# Fitting a helical minibinder to Gll4341

How can a small helical protein grip a surface that mixes exposed charges with aromatic rings? Charged groups are already comfortable in water, and nonpolar patches need a partner of matching shape. Both demands arose on the Gll4341 protein from Gloeobacterales, where the site spanned several strands and their neighbouring loops.

The target sequence: MNRKRLSHLHKQLQKLAAYGPDWDGYGAAPVSGLALAAAEQFLQSEWLDGIASVYRPAIEPLHSGGLRIDWATTDPEAEDDAYVEVTIDAQGQIHWLAVLGEDTLQLDATVEEAAVRTAETLKT

The starting 65-residue binder: RYYVVRRKIRQLYMPFRQSGNPEDFDRLVERVEELLESLDPEDREELRKEVKLDLAAIRFQILNQ

Predicted structure:
């Protein structure tokens, strides 16, 4: 993952930190400091440098006070593309999920495990 | 099938986030509804709950750039 994309994700994290209660209009919790800290640690991993440029990252706040970072191509009709999502809950706990064609892989992960698996899945 | 459809829906978010154009939001919702209809009713309603929150977050992020 290149430096411009990393800088953009860090800027998006800073914006999430400013969201107040009920930011989504459905009673959302503010994004927790624990989720933000885990995301910062995850984004510092050198493993992410290996992510292929066709996979575009996004970062999203979650209703529950967590956040999600996902990588996808922009073409949903591409059947052989990979998709990865890293979901960080309000307690800073991480769930990693990938969709590979018709297959789904998922696990509860540490920051390093999520980074390694994301890089391994998205380098090809 | 659930996660494949969810992945396809979340991929549609990517171009919309890059354009940032609020006028495209209705088209995004229409495309999302089409994909939801491909699921069995129980899975469709379960994914719809997640997507409703996703779309609210996207709308908020676009309006508060």
């Amino acid at each position: 993952m290149n430096r411009k994309r990393l800088s953009h994700l860090h800027k998006q994290l800073q914006k999430l930190a400013a969201y107040g209660p009920d930011w989504d209009g459905y009673g959302a919790a503010p994004v927790s400091g624990l989720a933000l800290a885990a995301a910062e640690q995850f984004l510092q991993s050198e493993w992410l440098d290996g992510i292929a440029s066709v996979y575009r990252p996004a970062i999203e706040p979650l209703h529950s006070g967590g956040l999600r970072i996902d990588w996808a191509t922009t073409d949903p009709e591409a059947e052989d593309d990979a998709y990865v999502e890293v979901t960080i809950d309000a307690q800073g706990q991480i769930h990693w999920l990938a969709v590979l064609g018709e297959d789904t892989l998922q696990l509860d992960a540490t920051v390093e495990e999520a980074a390694v698996r994301t890089a391994e899945t998205l380098k090809t | 099938r659930y996660y494949v459809v969810r992945r396809k829906i979340r991929q549609l978010y990517m171009p919309f986030r890059q354009s940032g154009n609020p006028e495209d939001f209705d088209r995004l919702v229409e495309r999302v509804e089409e994909l939801l209809e491909s699921l069995d009713p129980e899975d469709r309603e379960e994914l719809r709950k997640e997507v409703k929150l996703d779309l609210a977050a996207i709308r908020f992020q676009i309006l508060n750039q």

Every structure and outcome here was computed, and nothing was measured. The binder met the target through helices 1 and 3. Each round made substitutions in the best design so far, the parent, and was judged against it.

## 1. A57K

A57K was predicted to be severely damaging. The binder's alanine, in helix 3, had rested against target W23. Lysine kept that contact and added a salt bridge to target E60 and a hydrogen bond to the P61 backbone, while several helix 1 contacts rearranged. The new bonds did not explain the decline, though a long side chain may have crowded this spot.

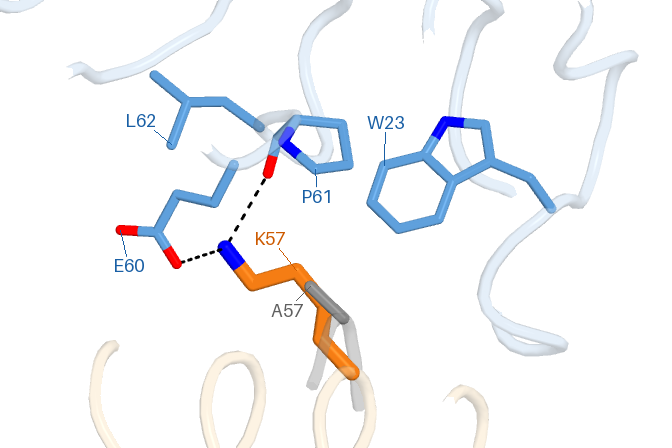
A57K near target W23, E60 and P61, with the old side chain gray, the new one orange and target residues blue. Only one of the repeated predictions is pictured each time, with dashes for its possible hydrogen bonds; the text goes by what most predictions agree on, which may be fewer bonds.

## 2. Y3E

Y3E, in helix 1, also came out as severely damaging in the prediction. Tyrosine had covered target L97 and T104, whereas glutamate only grazed T104, and binder Q11 lost its hydrogen bonds to target T73. A short, charged side chain was probably a poor cover for leucine.

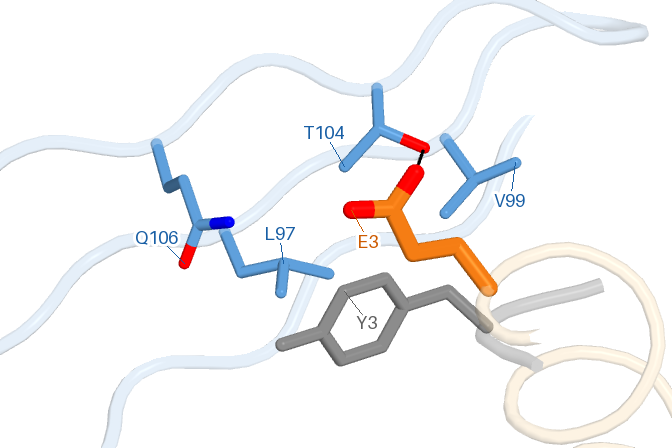
Y3E with target L97, V99, T104 and Q106.

## 3. L53W/A57F

Together, L53W/A57F were predicted to be damaging. Tryptophan kept leucine's contacts with target Y26 and H63, and phenylalanine reached beyond W23 to Y19, E60 and P61. Binder R7, however, let go of target V99 and the D81 backbone. Extra bulk in helix 3 may have displaced helix 1, but neither substitution could be blamed alone.

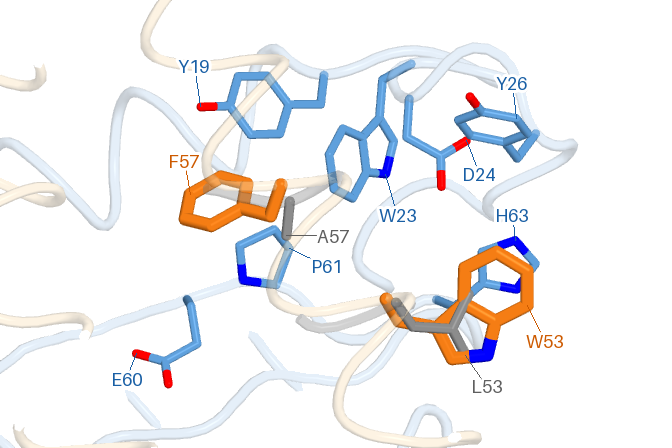
L53W/A57F among target Y19, W23, Y26 and H63.

## 4. K52E

The charge reversal K52E was modelled as damaging. The binder's lysine had lain against target Y26, and glutamate found no lasting partner. Lysine's longer hydrocarbon stem plausibly offered the ring a better surface.

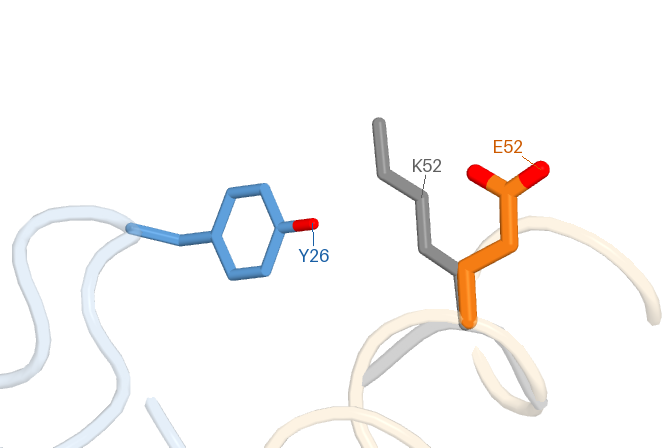
K52E beside target Y26.

## 5. L53H/Q61Y

For L53H/Q61Y, the predicted effect was damaging. Histidine held on to target H63 but gave up Y26. Tyrosine left target P61, where glutamine had sat, and merely brushed Q12 and Y19. Either loss could have loosened helix 3.

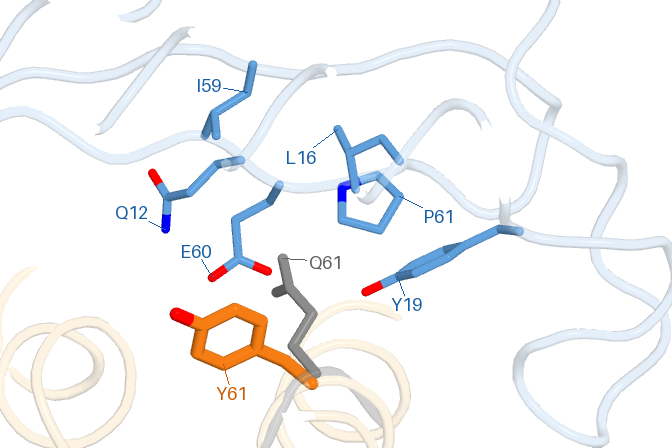
Q61Y with target Q12, Y19 and P61.

## 6. Y13W/Q65K

Y13W/Q65K was computed to be damaging. Binder Y13 and Q65 had only skimmed target E60 and K15, respectively, and neither replacement made a steady contact. Binder R10 lost its salt bridge to target E85, so the cost may have been indirect.

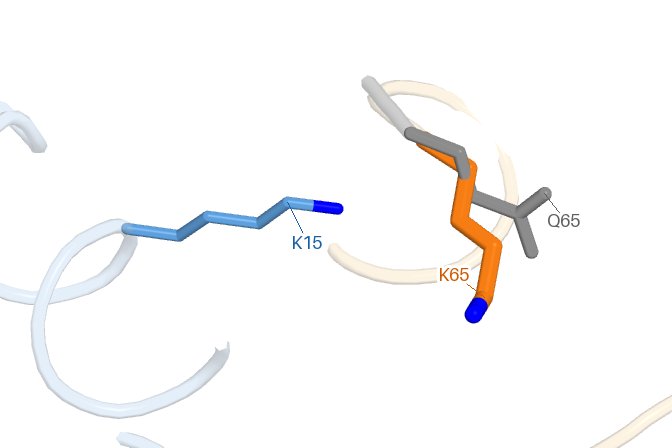
Q65K near target K15.

## 7. Q18R

Q18R was predicted to be tolerated, with no real change. Glutamine, in helix 1, had scarcely reached target R56, and arginine brought a like charge close to it. Water may have softened the repulsion at this peripheral position. The parent was kept.

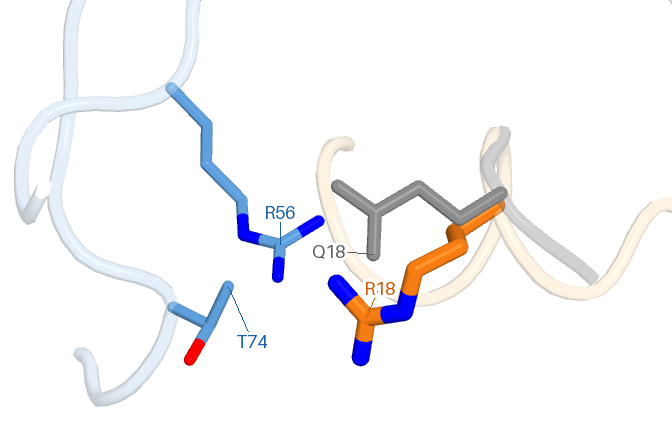
Q18R with target R56 and T74.

## 8. R6K

The prediction for R6K was damaging. Lysine preserved arginine's salt bridge to target E85, although neighbouring binder R7 lost its hydrogen bond to the D81 backbone. The contacts at position 6 itself offered no explanation.

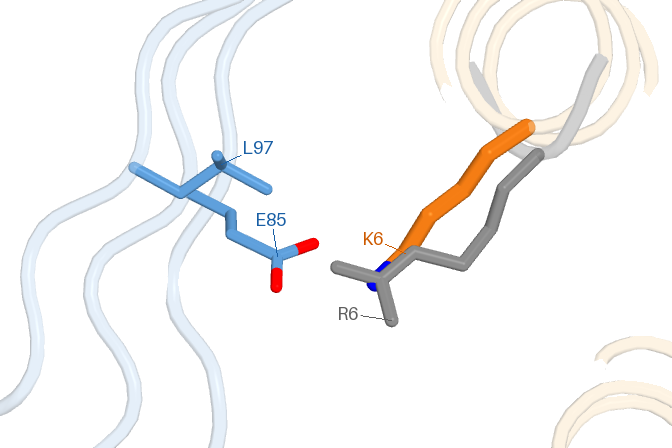
R6K with target E85 and L97.

## 9. R7I

R7I was predicted to be damaging. Arginine had stretched across target Y83 and V99 to bond with the D81 backbone, whereas isoleucine touched L97 instead. Binder Y3, V4 and R6 also lost contacts. The position seemed to need both reach and a hydrogen-bond donor.

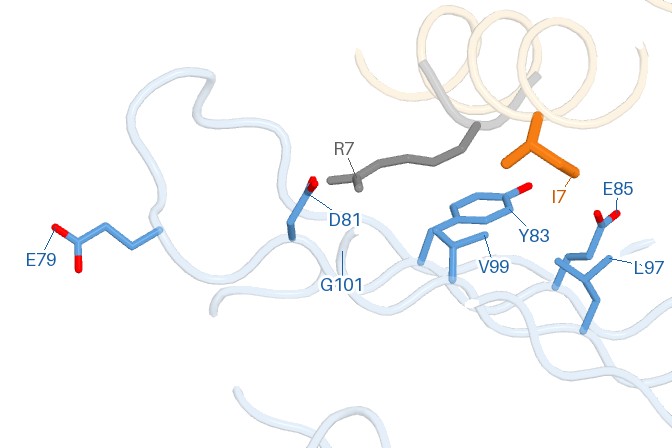
R7I with target D81, Y83, L97 and V99.

## 10. Q61H

Q61H on its own was severely damaging by prediction. Glutamine's contact with target P61 vanished, and histidine settled nowhere else, an outcome that new polar contacts from helix 1 did not offset. As with tyrosine earlier, a rigid ring seemed unable to follow the path of a flexible chain.

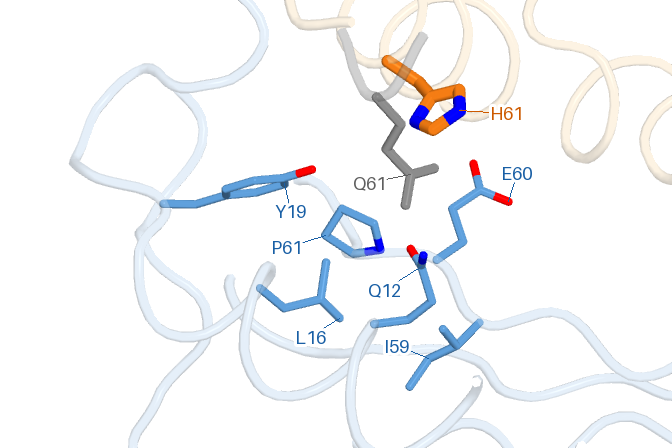
Q61H near target I59, E60 and P61.

## 11. Y3H/K8F

Y3H/K8F was computed to be severely damaging. Histidine retained target T104 but lost L97, and binder position 8 had no steady partner before or after. Binder Q11 again lost its bonds to target T73. The resemblance to round 2 pointed toward the missing tyrosine, though K8F could have contributed.

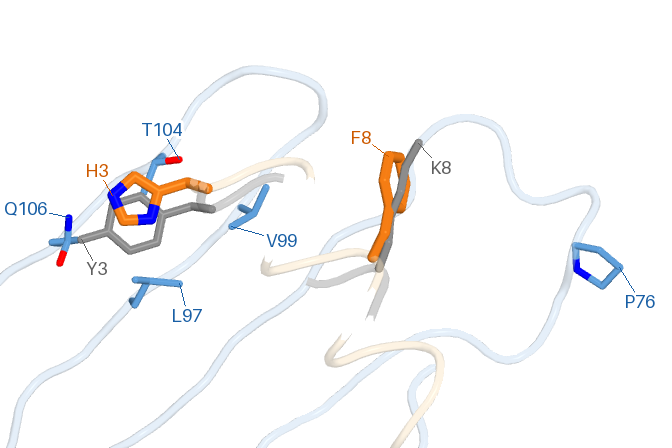
Y3H/K8F with target P76, L97 and T104.

## 12. R7K

R7K was predicted to be advantageous. Like arginine, lysine lay across target Y83 and V99, but it traded the hydrogen bond to the D81 backbone for a salt bridge with that residue's side chain. Binder Q11 also gained a hydrogen bond to D81. The compact amine perhaps suited this acidic loop better while the stem preserved the packing. This design became the parent.

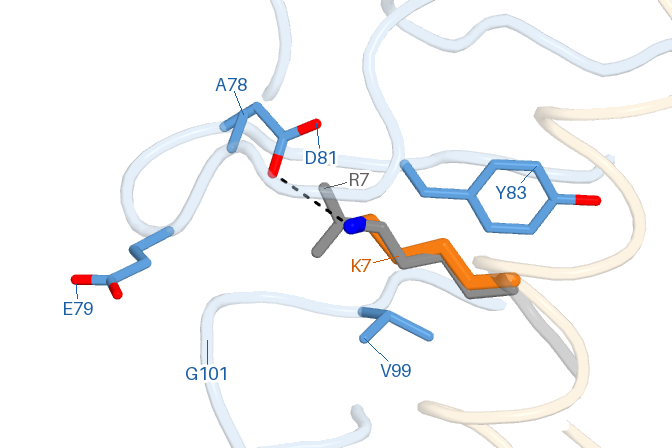
R7K with target D81, Y83 and V99.

## 13. R6M/Q61M

R6M/Q61M was modelled as tolerated, about level with the new parent. At binder position 6, methionine gave up the salt bridge to target E85. At position 61 it lost glutamine's hydrogen bond to the target I59 backbone but nestled against Y19, I59, E60 and P61. A gain may have balanced a loss, or both changes may have mattered little. Neither was kept.

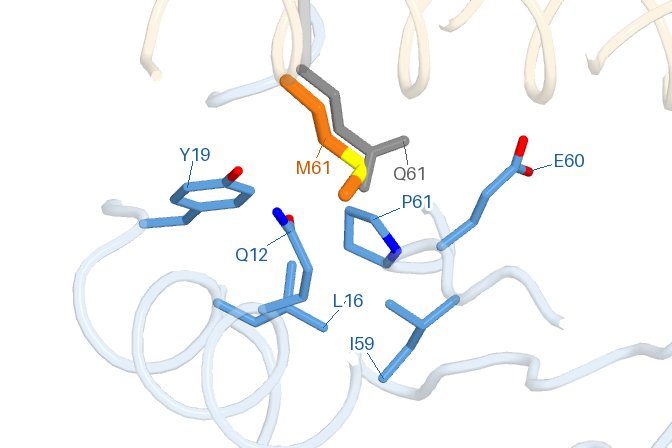
Q61M among target Y19, I59, E60 and P61.

## 14. F60P

F60P drew a severely damaging prediction. The binder's phenylalanine had packed against target Y19 and W23. Proline made no steady contact, and adjacent binder Q61 lost its hold on target I59 and P61. Proline lacks a backbone NH, so it probably distorted helix 3 as well as removing an aromatic contact.

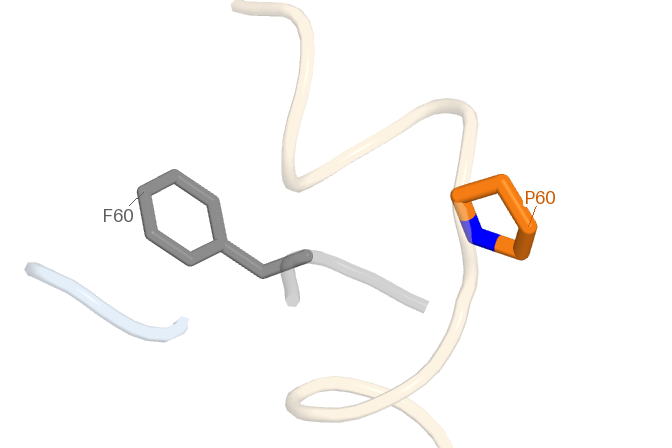
F60P, with the old binder laid onto the new pose.

## 15. Q11K/K52F

Q11K/K52F was predicted to be advantageous. Glutamine had hydrogen-bonded to target T73, D75 and D81. Lysine still engaged these, now through a salt bridge at D81, and added the A78 backbone and packing against A72 and Y83. Phenylalanine took over the contact with target Y26, which binder L53 relinquished. An amine among oxygen atoms and a ring against a ring both made chemical sense, but their contributions could not be separated. Both were carried forward.

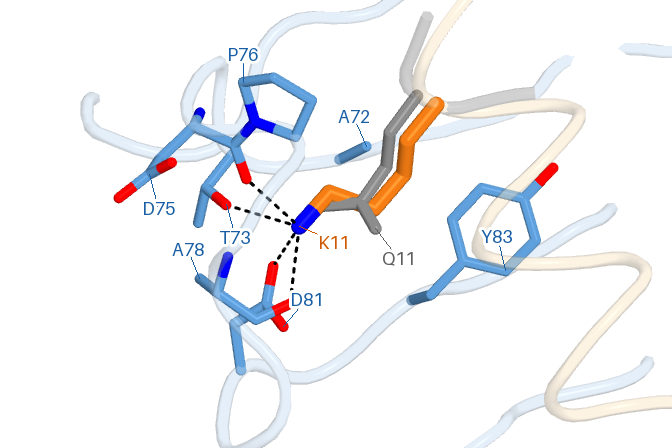
Q11K with target A72, T73, D75, A78, D81 and Y83.

## 16. K7E/F60Y

K7E/F60Y was computed to be damaging. Glutamate still lay on target Y83 and V99, but faced D81 with a like charge, and binder K11 lost target A72 and T73. Tyrosine kept phenylalanine's contacts with target Y19 and W23. Repulsion was the likelier cause, although F60Y was never tried alone.

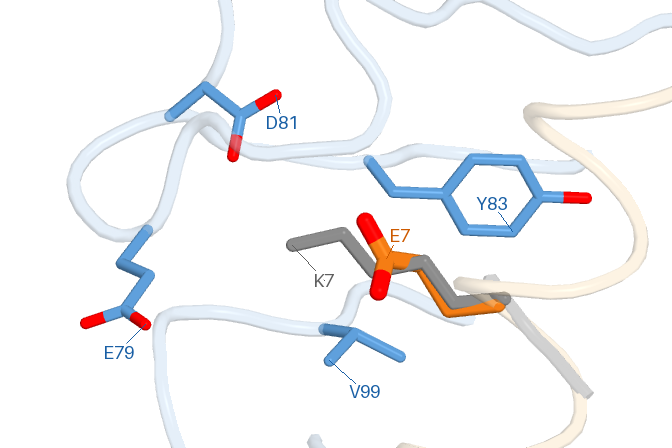
K7E with target E79, D81, Y83 and V99.

## What the target wanted

The best design came from round 15 and carried R7K/Q11K/K52F. It was predicted to be far better than the start, with a confidently modelled interface.

Its sequence: RYYVVRKKIRKLYMPFRQSGNPEDFDRLVERVEELLESLDPEDREELRKEVFLDLAAIRFQILNQ

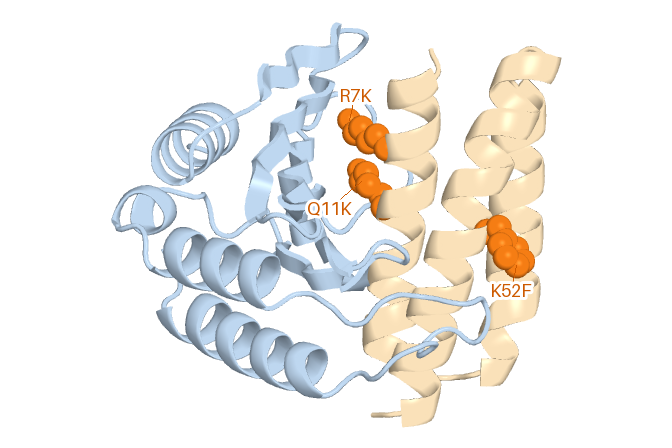
The final complex, target pale blue and binder pale orange, with side chains that differ from the start as orange spheres.

On helix 1, the predictions favored long, positive side chains facing the target's acidic groups. Binder K7 and K11 converged on target D81 while packing against Y83, R6 and R10 paired with E85, and R17 with E60. Binder Y3 supplied a broad ring over target L97 and T104.

On helix 3, they favored nonpolar packing against the target's aromatic loop residues: binder F60 on Y19 and W23, a small A57 on W23, and F52 on Y26, the last supported only alongside Q11K. Position 61 appeared to suit a flexible glutamine, or possibly methionine, that could reach target P61.

The predictions argued against acidic side chains at binder positions 3, 7 and 52, a short branched one at 7, bulk at 57, rings at 61 and proline at 60. They also discouraged judging a substitution by its charge or its new bonds alone: arginine to lysine helped at position 7 and hurt at position 6, and a new salt bridge at 57 came with a far poorer design.